Engineer: The target is the DUF7448 domain-containing protein from unclassified Caudoviricetes, and the binder is a 75-residue minibinder.
Target sequence: MSEQGEYVYEQLIGKTFDKVYQNGDVIYFEQDGEVVYKLAHDQSCCEHVYIESVVGDLNDLTGQPLYIAEVVYQDASEEADSDGYVPDSATWSFFKFATIKGYVDVRFHGSSNGYYSETAELFEKGSWGFNYV
Starting binder: QDLESLSIAELEELSRRYHQDYWEDLRQSGGRRGRIPASPAQRALFRELSRTLEPREERMQEINDALRAKRAAAQ

Co-folded model of the target and the binder:
Amino acid sequence: MSEQGEYVYEQLIGKTFDKVYQNGDVIYFEQDGEVVYKLAHDQSCCEHVYIESVVGDLNDLTGQPLYIAEVVYQDASEEADSDGYVPDSATWSFFKFATIKGYVDVRFHGSSNGYYSETAELFEKGSWGFNYV
Amino acid sequence: QDLESLSIAELEELSRRYHQDYWEDLRQSGGRRGRIPASPAQRALFRELSRTLEPREERMQEINDALRAKRAAAQ
Repeated sequence: MSEQGEYVYEQLIGKTFDKVYQNGDVIYFEQDGEVVYKLAHDQSCCEHVYIESVVGDLNDLTGQPLYIAEVVYQDASEEADSDGYVPDSATWSFFKFATIKGYVDVRFHGSSNGYYSETAELFEKGSWGFNYV
Repeated sequence: QDLESLSIAELEELSRRYHQDYWEDLRQSGGRRGRIPASPAQRALFRELSRTLEPREERMQEINDALRAKRAAAQ
């Protein structure tokens, strides 16, 4: 369950952003020169969560209202990592965003020992996790 | 398929279909907004889907790039 639950994704519908960009394993959404949403993982300890793929052009999410903002989580626990090791727990986080300019799909991989959250989430400015991602 | 021969409208429809099919396959393989345990059959479907994620994403990106280029040329 995301920190904001499903409410935060519904909030994105109809909003227009000035900039949407990736820096490291975080995607930033700006309005009026301020970061107002972050798509990220709030690190707890020893889990490893990163952006595996971004398809589309993040700039297509600017200048027009979003009409799609969705998330899907999928179990990835039986897949070996790049070293051939199968982690105790692994999860894909899939995100889909769209304006009339185009679609963007973002896929995070997360792995852990099963004790820590390994999902990515959308954090709204003012929420608990926003300042720590 | 020769993406350069397609019109803007054809590329828009192709992009829509690939993104739609990608997302539908995720949902059918047990993908969920919340935490819902996947059945063994759904996990097997996702295991097969997961092997195709990168080539599908590459194709979707090729389509999106072609659309961007065609739109730029039309200005």

Analyst: The structures and the binding outcomes alike are computed, not measured; each verdict is a prediction that rests on how a modelled interface scores.

Engineer: The first step is Y22V. Y22 sits on the binder's helix 1, with its ring against the target's F94. What happens when valine takes its place?

Analyst: Predicted affinity stays about the same, so the starting design remains the current lead. V22 makes no lasting contact with the target, while the binder's H19 now also reaches target V55 and D105, and N64 reaches G56. The likely reason is that other nonpolar binder residues still cover F94.

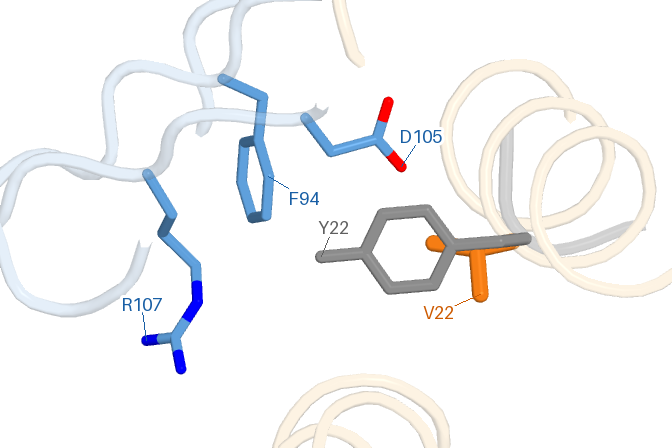
Y22V on the binder, with the old side chain in gray, the new one in orange and target residues F94, D105 and R107 in blue. Each close-up shows one of several predicted models, with close polar atoms joined by dashes; the text follows the consensus of the predictions, so the two can differ.

Engineer: Next is E54D, on helix 2 of the binder. E54 lies close to the target's E52, two negative charges side by side. Does a shorter acid change the picture?

Analyst: No real change is predicted, and the current lead stands. D54 is still near E52, but it now forms a salt bridge with target R107. Nearby, the backbone hydrogen bond to target Q74 passes from the binder's S29 to its L26. Perhaps the new attraction is offset by the repulsion that remains.

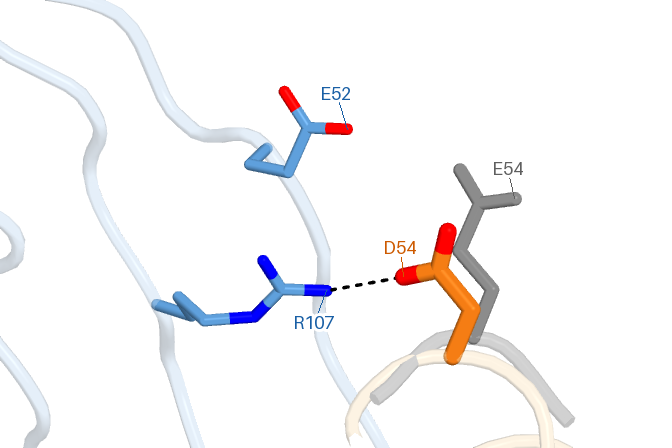
E54D on the binder, shown with target residues E52 and R107.

Engineer: Now W23A, back on helix 1. W23 lies against target E70, V72, F94, F95 and K96, and also hydrogen-bonds to E70. What does alanine do there?

Analyst: This swap is predicted to impair binding, so W23 stays. A23 keeps only the contact with K96, and the binder's R43 also loses its salt bridge with target E78, though N64 gains a contact with G56. Alanine is probably too small to fill the space against V72, F94 and F95.

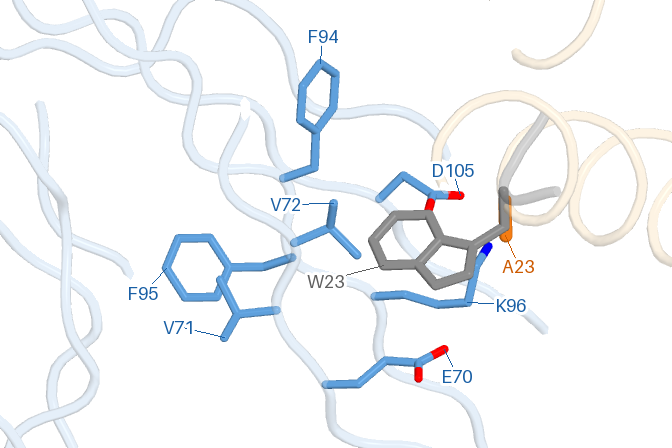
W23A on the binder, shown with target residues E70, V71, V72, F94, F95, K96 and D105.

Engineer: The step after that is R43H. R43 is on helix 2, in a salt bridge with the target's E78. Can histidine stand in for it?

Analyst: It is neither favored nor disfavored by the calculation, and the current lead is kept. H43 rests against E78 and its side chain hydrogen-bonds to the backbone of target S77. That polar contact may make up for the lost salt bridge.

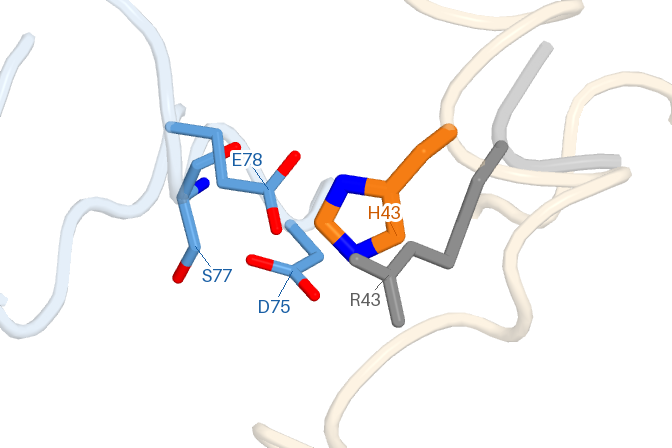
R43H on the binder, shown with target residues D75, S77 and E78.

Engineer: R32H is in the loop between the two helices. There R32 pairs with the target's Y73, backbone to backbone. Does the side chain matter?

Analyst: Apparently not much, since binding is predicted to hold level. The current lead is unchanged. H32 keeps the same backbone hydrogen bond with Y73, which fits a contact that doesn't depend on the side chain.

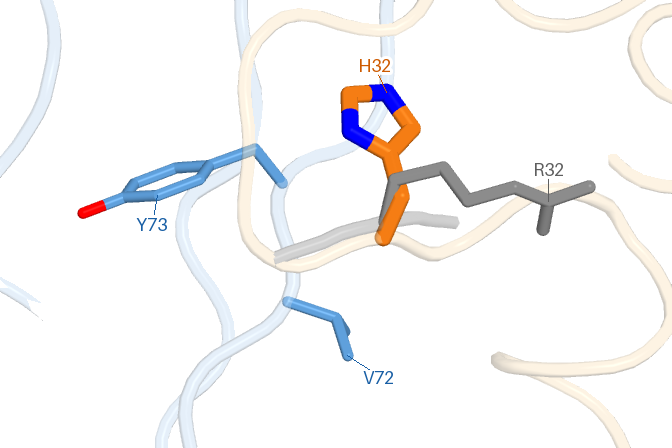
R32H on the binder, shown with target residues V72 and Y73.

Engineer: L53E puts an acid on helix 2, where L53 lies against the target's F94 and R107. How does that come out?

Analyst: It is predicted to bind far more weakly, and L53 is retained. The model settles on no reliable placement for this variant, so there are no new contacts to read. One inference is that a charged side chain suits the nonpolar surface of F94 badly, even with R107 close by.

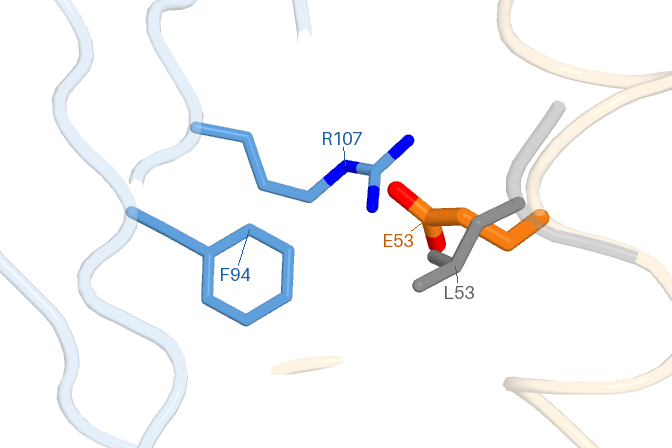
L53E on the binder, shown with target residues F94 and R107.

Engineer: On helix 1, R16F replaces a residue that has only a slight contact with the target's Y103. Does an aromatic ring there help?

Analyst: The calculation sees no meaningful difference, so R16 stays in the current lead. F16 does lie more fully against Y103, as one ring near another might. That extra contact seems to add little overall.

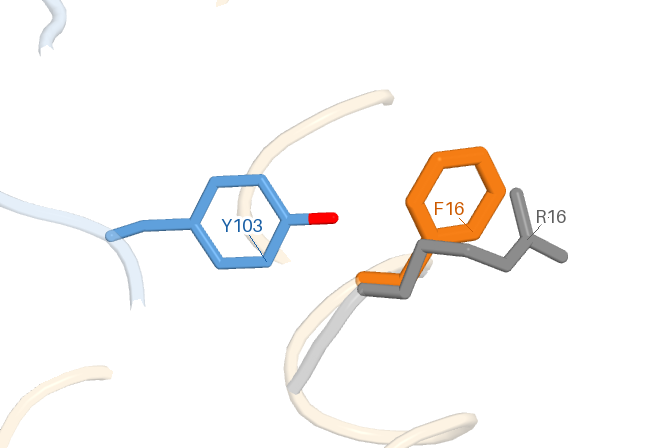
R16F on the binder, shown with target residue Y103.

Engineer: R47A is on helix 2, where R47 forms a salt bridge with the target's E78. What is the cost of removing it?

Analyst: Almost none is expected: predicted affinity is about level, and the current lead carries on. A47 has no lasting contact with the target, and the backbone hydrogen bond to Q74 again moves from S29 to L26. R43 also pairs with E78, which may be why this second arginine can be spared.

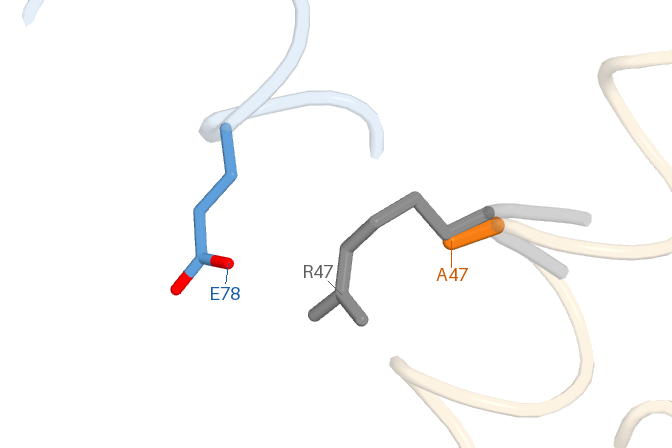
R47A on the binder, shown with target residue E78.

Engineer: Position 53 comes up again with L53F, a larger nonpolar side chain in place of the leucine that touches target F94 and R107. What now?

Analyst: Predicted binding is much the same as before, and L53 remains. F53 keeps F94 and R107 and adds target W92. Elsewhere, however, Y22 lets go of F94 and R33 lets go of E6, while the hydrogen bond to Q74 shifts from S29 to L26. The gains and losses may simply cancel.

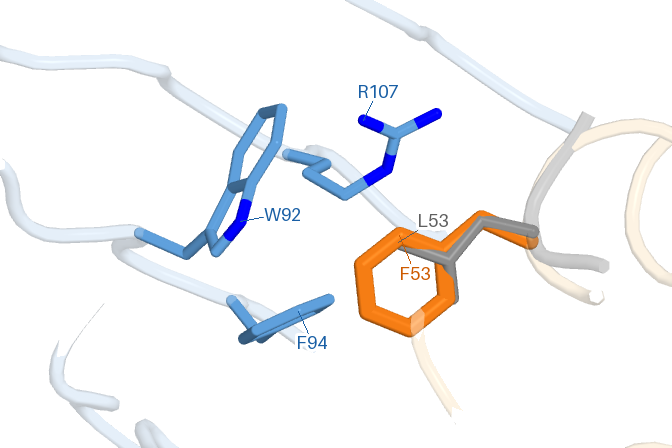
L53F on the binder, shown with target residues W92, F94 and R107.

Engineer: Q20A is on helix 1. Q20 has no lasting contact with the target. Does trimming it matter?

Analyst: It isn't expected to shift affinity either way, so the current lead stays as it is. A20 makes no lasting contact either, and no other contact changes. A side chain that takes no part in the interface would be expected to behave this way.

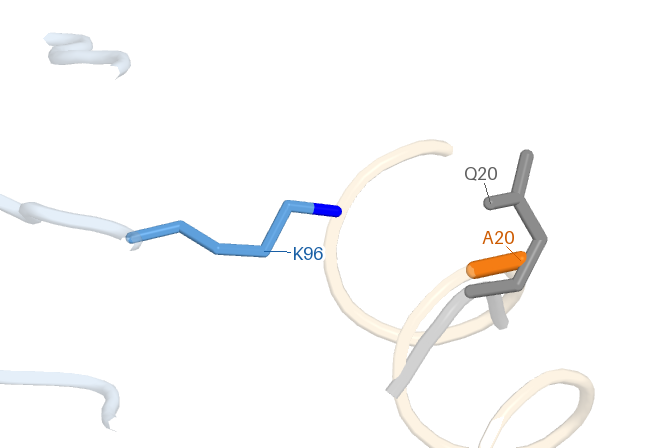
Q20A on the binder, shown with target residue K96.

Engineer: W23F returns to helix 1. W23 covers target E70, V72, F94, F95 and K96, and hydrogen-bonds to E70. What does the smaller ring do?

Analyst: It is predicted to bind better, and the design with F23 becomes the current lead. F23 keeps all five neighbors and gives up only the hydrogen bond to E70. Around it, R27 reaches V72, R35 reaches T91 and the backbone of A38 hydrogen-bonds to D75, while R33 moves off E6. An aromatic, nonpolar side chain seems to be what this spot needs, more than the bond to E70.

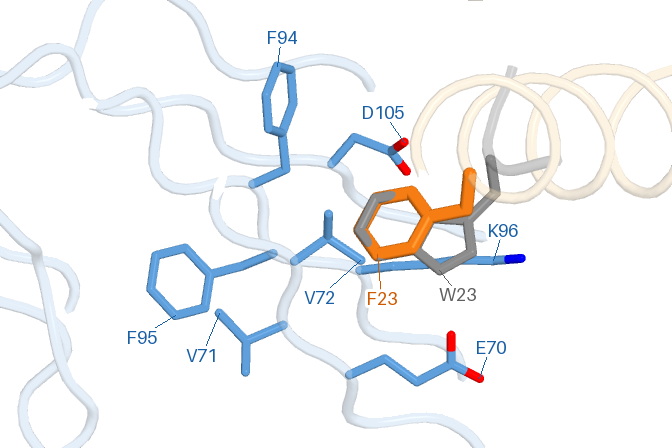
W23F on the binder, shown with target residues E70, V71, V72, F94, F95, K96 and D105.

Engineer: With F23 in place, the next step is R33P in the loop. In this lead, the side chain of R33 hydrogen-bonds to the backbone of the target's E6. What if it is proline?

Analyst: The prediction is a tie, and R33 is kept. P33 can't make that side-chain hydrogen bond, but it rests against E6 instead. One modest contact appears to stand in for another.

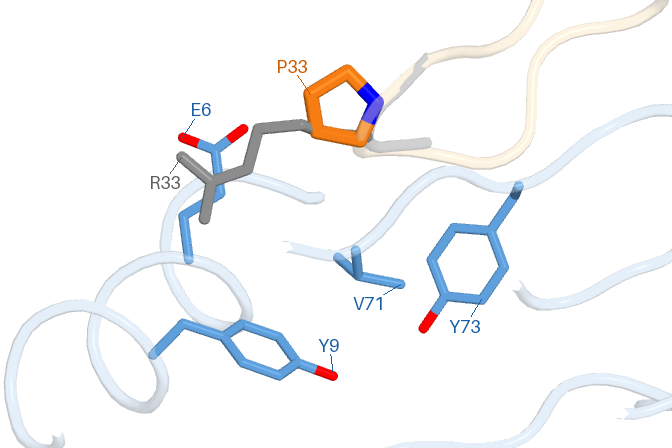
R33P on the binder, shown with target residues E6, Y9, V71 and Y73.

Engineer: F46E is on helix 2, where F46 lies against target Q74, E79 and W92. How does an acid fare?

Analyst: This one is disfavored by the calculation, so F46 stays. E46 still touches Q74 but loses W92 and E79, and it sits near target D75, another negative charge. S29 now bonds to Q74 through its side chain rather than its backbone, L53 gains W92, Q61 gains V55, and A38 loses its contacts with D75. The likely problem is a negative charge where a nonpolar ring had been, close to an acid.

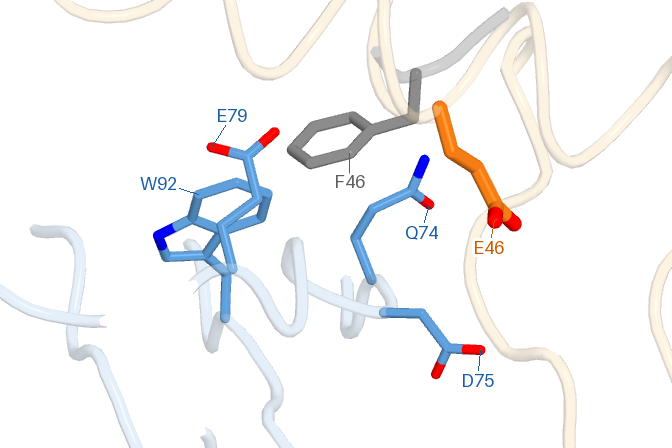
F46E on the binder, shown with target residues Q74, D75, E79 and W92.

Engineer: Further along helix 2 is Q61Y. The side chain of Q61 hydrogen-bonds to the backbone of the target's G56. Is there room for tyrosine?

Analyst: Binding is predicted to be much worse, and Q61 is retained. The variant has no dependable modelled position, so its contacts can't be read. Tyrosine's greater bulk is a plausible cause, but only a tentative one.

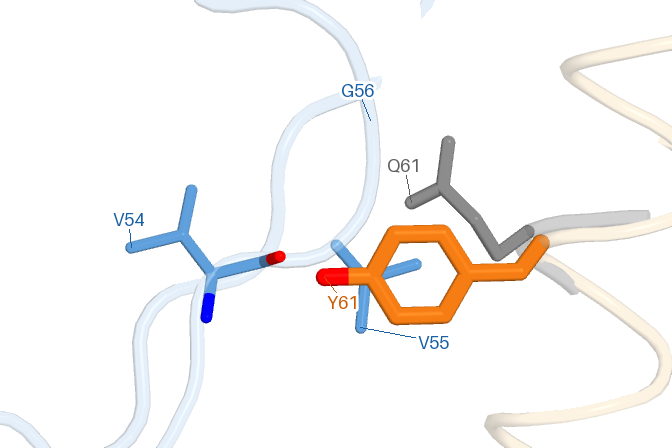
Q61Y on the binder, with the variant laid onto the earlier design's pose, shown with target residues V54, V55 and G56.

Engineer: F23H tests the newer residue on helix 1. F23 lies against target E70, V72, F94, F95 and K96. Can histidine replace it?

Analyst: It is expected to reduce affinity, so F23 holds its place. H23 keeps V72, F94 and K96 but loses E70 and F95, and the hydrogen bond from the backbone of A38 to D75 goes too. Histidine is also a ring, but a more polar one, which probably suits this largely nonpolar patch less well.

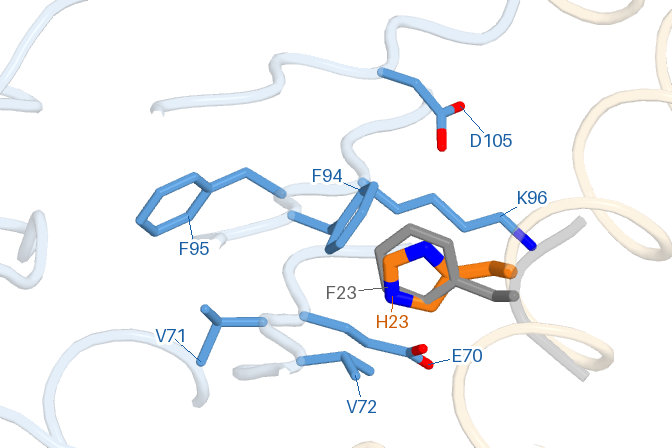
F23H on the binder, shown with target residues E70, V71, V72, F94, F95, K96 and D105.

Engineer: R35Q is in the loop. R35 forms salt bridges with the target's D75 and E118, hydrogen-bonds to S89 and T91, and lies against T91. What remains with glutamine?

Analyst: Very little, and the swap is predicted to bind more weakly; R35 stays. Q35 has only slight contact with target M1 and S2. R27 loses V72, and the backbone hydrogen bonds from G31 to Q74 and from A38 to D75 disappear, though the side chain of S29 gains one to Q74. Glutamine has no charge to pair with D75 and E118, which is the likely reason.

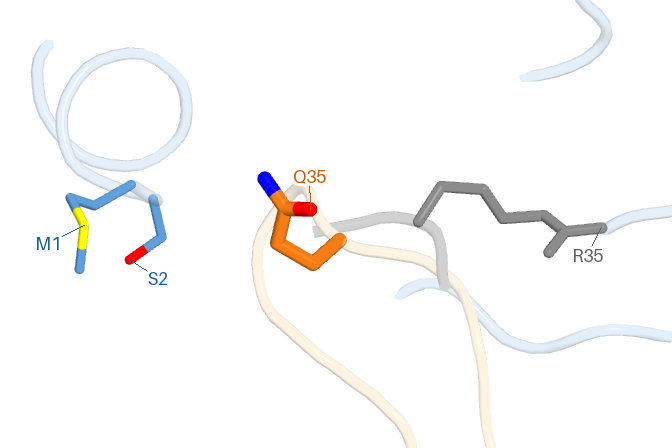
R35Q on the binder, with the old binder laid onto the new pose, shown with target residues M1 and S2.

Engineer: N64K is near the end of helix 2. N64 only grazes the target's V55, G56 and Y103. Does a longer, charged side chain find more?

Analyst: It finds more contacts, yet it is predicted to bind far worse, and N64 is kept. K64 rests against G56, forms a salt bridge with target D60 and hydrogen-bonds to the backbone of K101. The only contact lost is the one between F23 and E70. These contacts don't explain so large a drop, so the cause stays open.

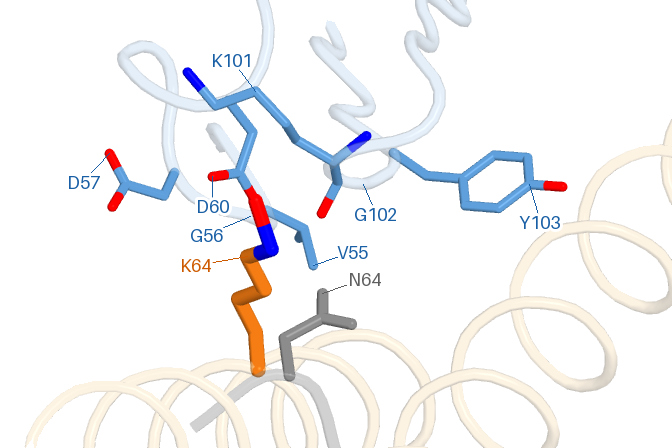
N64K on the binder, shown with target residues V55, G56, D57, D60, K101, G102 and Y103.

Engineer: H19N is on helix 1. H19 lies against the target's Y103 and D105 and hydrogen-bonds to D105. Does asparagine do the same work?

Analyst: It is predicted to improve binding, and N19 joins F23 in a new current lead. N19 keeps Y103 and the hydrogen bond to D105 with a smaller side chain. No contact is gained, and F23 loses E70, so the contacts show what is preserved rather than why the prediction rises. That same F23 loss came with N64K, so it can't by itself account for that drop.

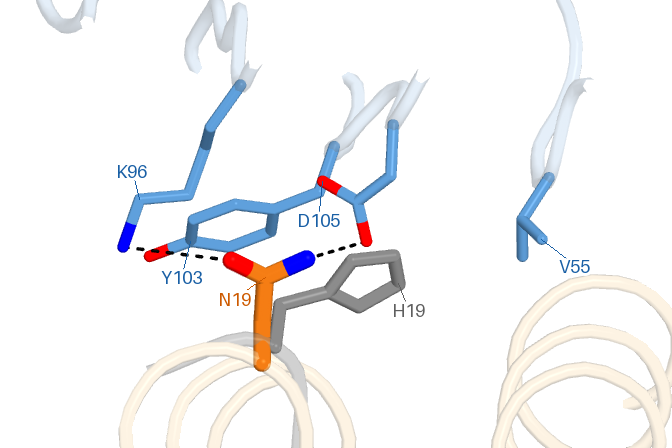
H19N on the binder, shown with target residues V55, K96, Y103 and D105.

Engineer: Which design is the best overall, then?

Analyst: The last lead, which carries W23F/H19N. It is predicted to bind far better than the starting design, and each swap was favored when it was made.
Final binder: QDLESLSIAELEELSRRYNQDYFEDLRQSGGRRGRIPASPAQRALFRELSRTLEPREERMQEINDALRAKRAAAQ

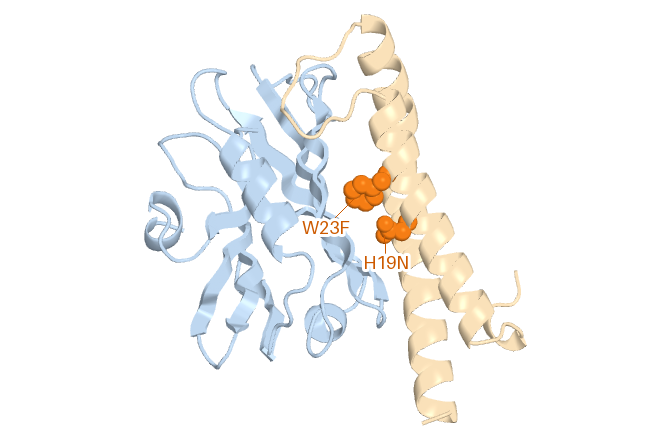
The whole final complex, with the target in pale blue, the binder in pale orange and the side chains that differ from the start as orange spheres.

Engineer: What does this target want from a binder?

Analyst: The predictions favor a nonpolar core set against target V72, W92, F94 and F95. Position 23 does best with phenylalanine: tryptophan ranks lower, alanine falls below tryptophan, and histidine falls below phenylalanine. Position 53 accepts leucine or phenylalanine but not glutamate, and position 46 favors phenylalanine over glutamate.

Around that core, charge and size matter. At position 35, arginine is favored over glutamine, beside target D75 and E118. At position 19, a small polar residue that keeps the bond to D105 is favored over histidine, though the reason is unclear. Glutamine at 61 and asparagine at 64 are best left alone on present evidence: tyrosine and lysine there are each predicted to be very costly, and the lysine result is unexplained.

Other positions look forgiving, at least to the single swaps tried: 16, 20, 22, 32, 33, 43, 47 and 54. Neither arginine facing E78 seems essential alone, but losing both is untested. What to avoid is an acid against F94 or W92, a side chain too small or too polar at 23, and the assumption that a swap with more contacts will also be predicted to bind more tightly.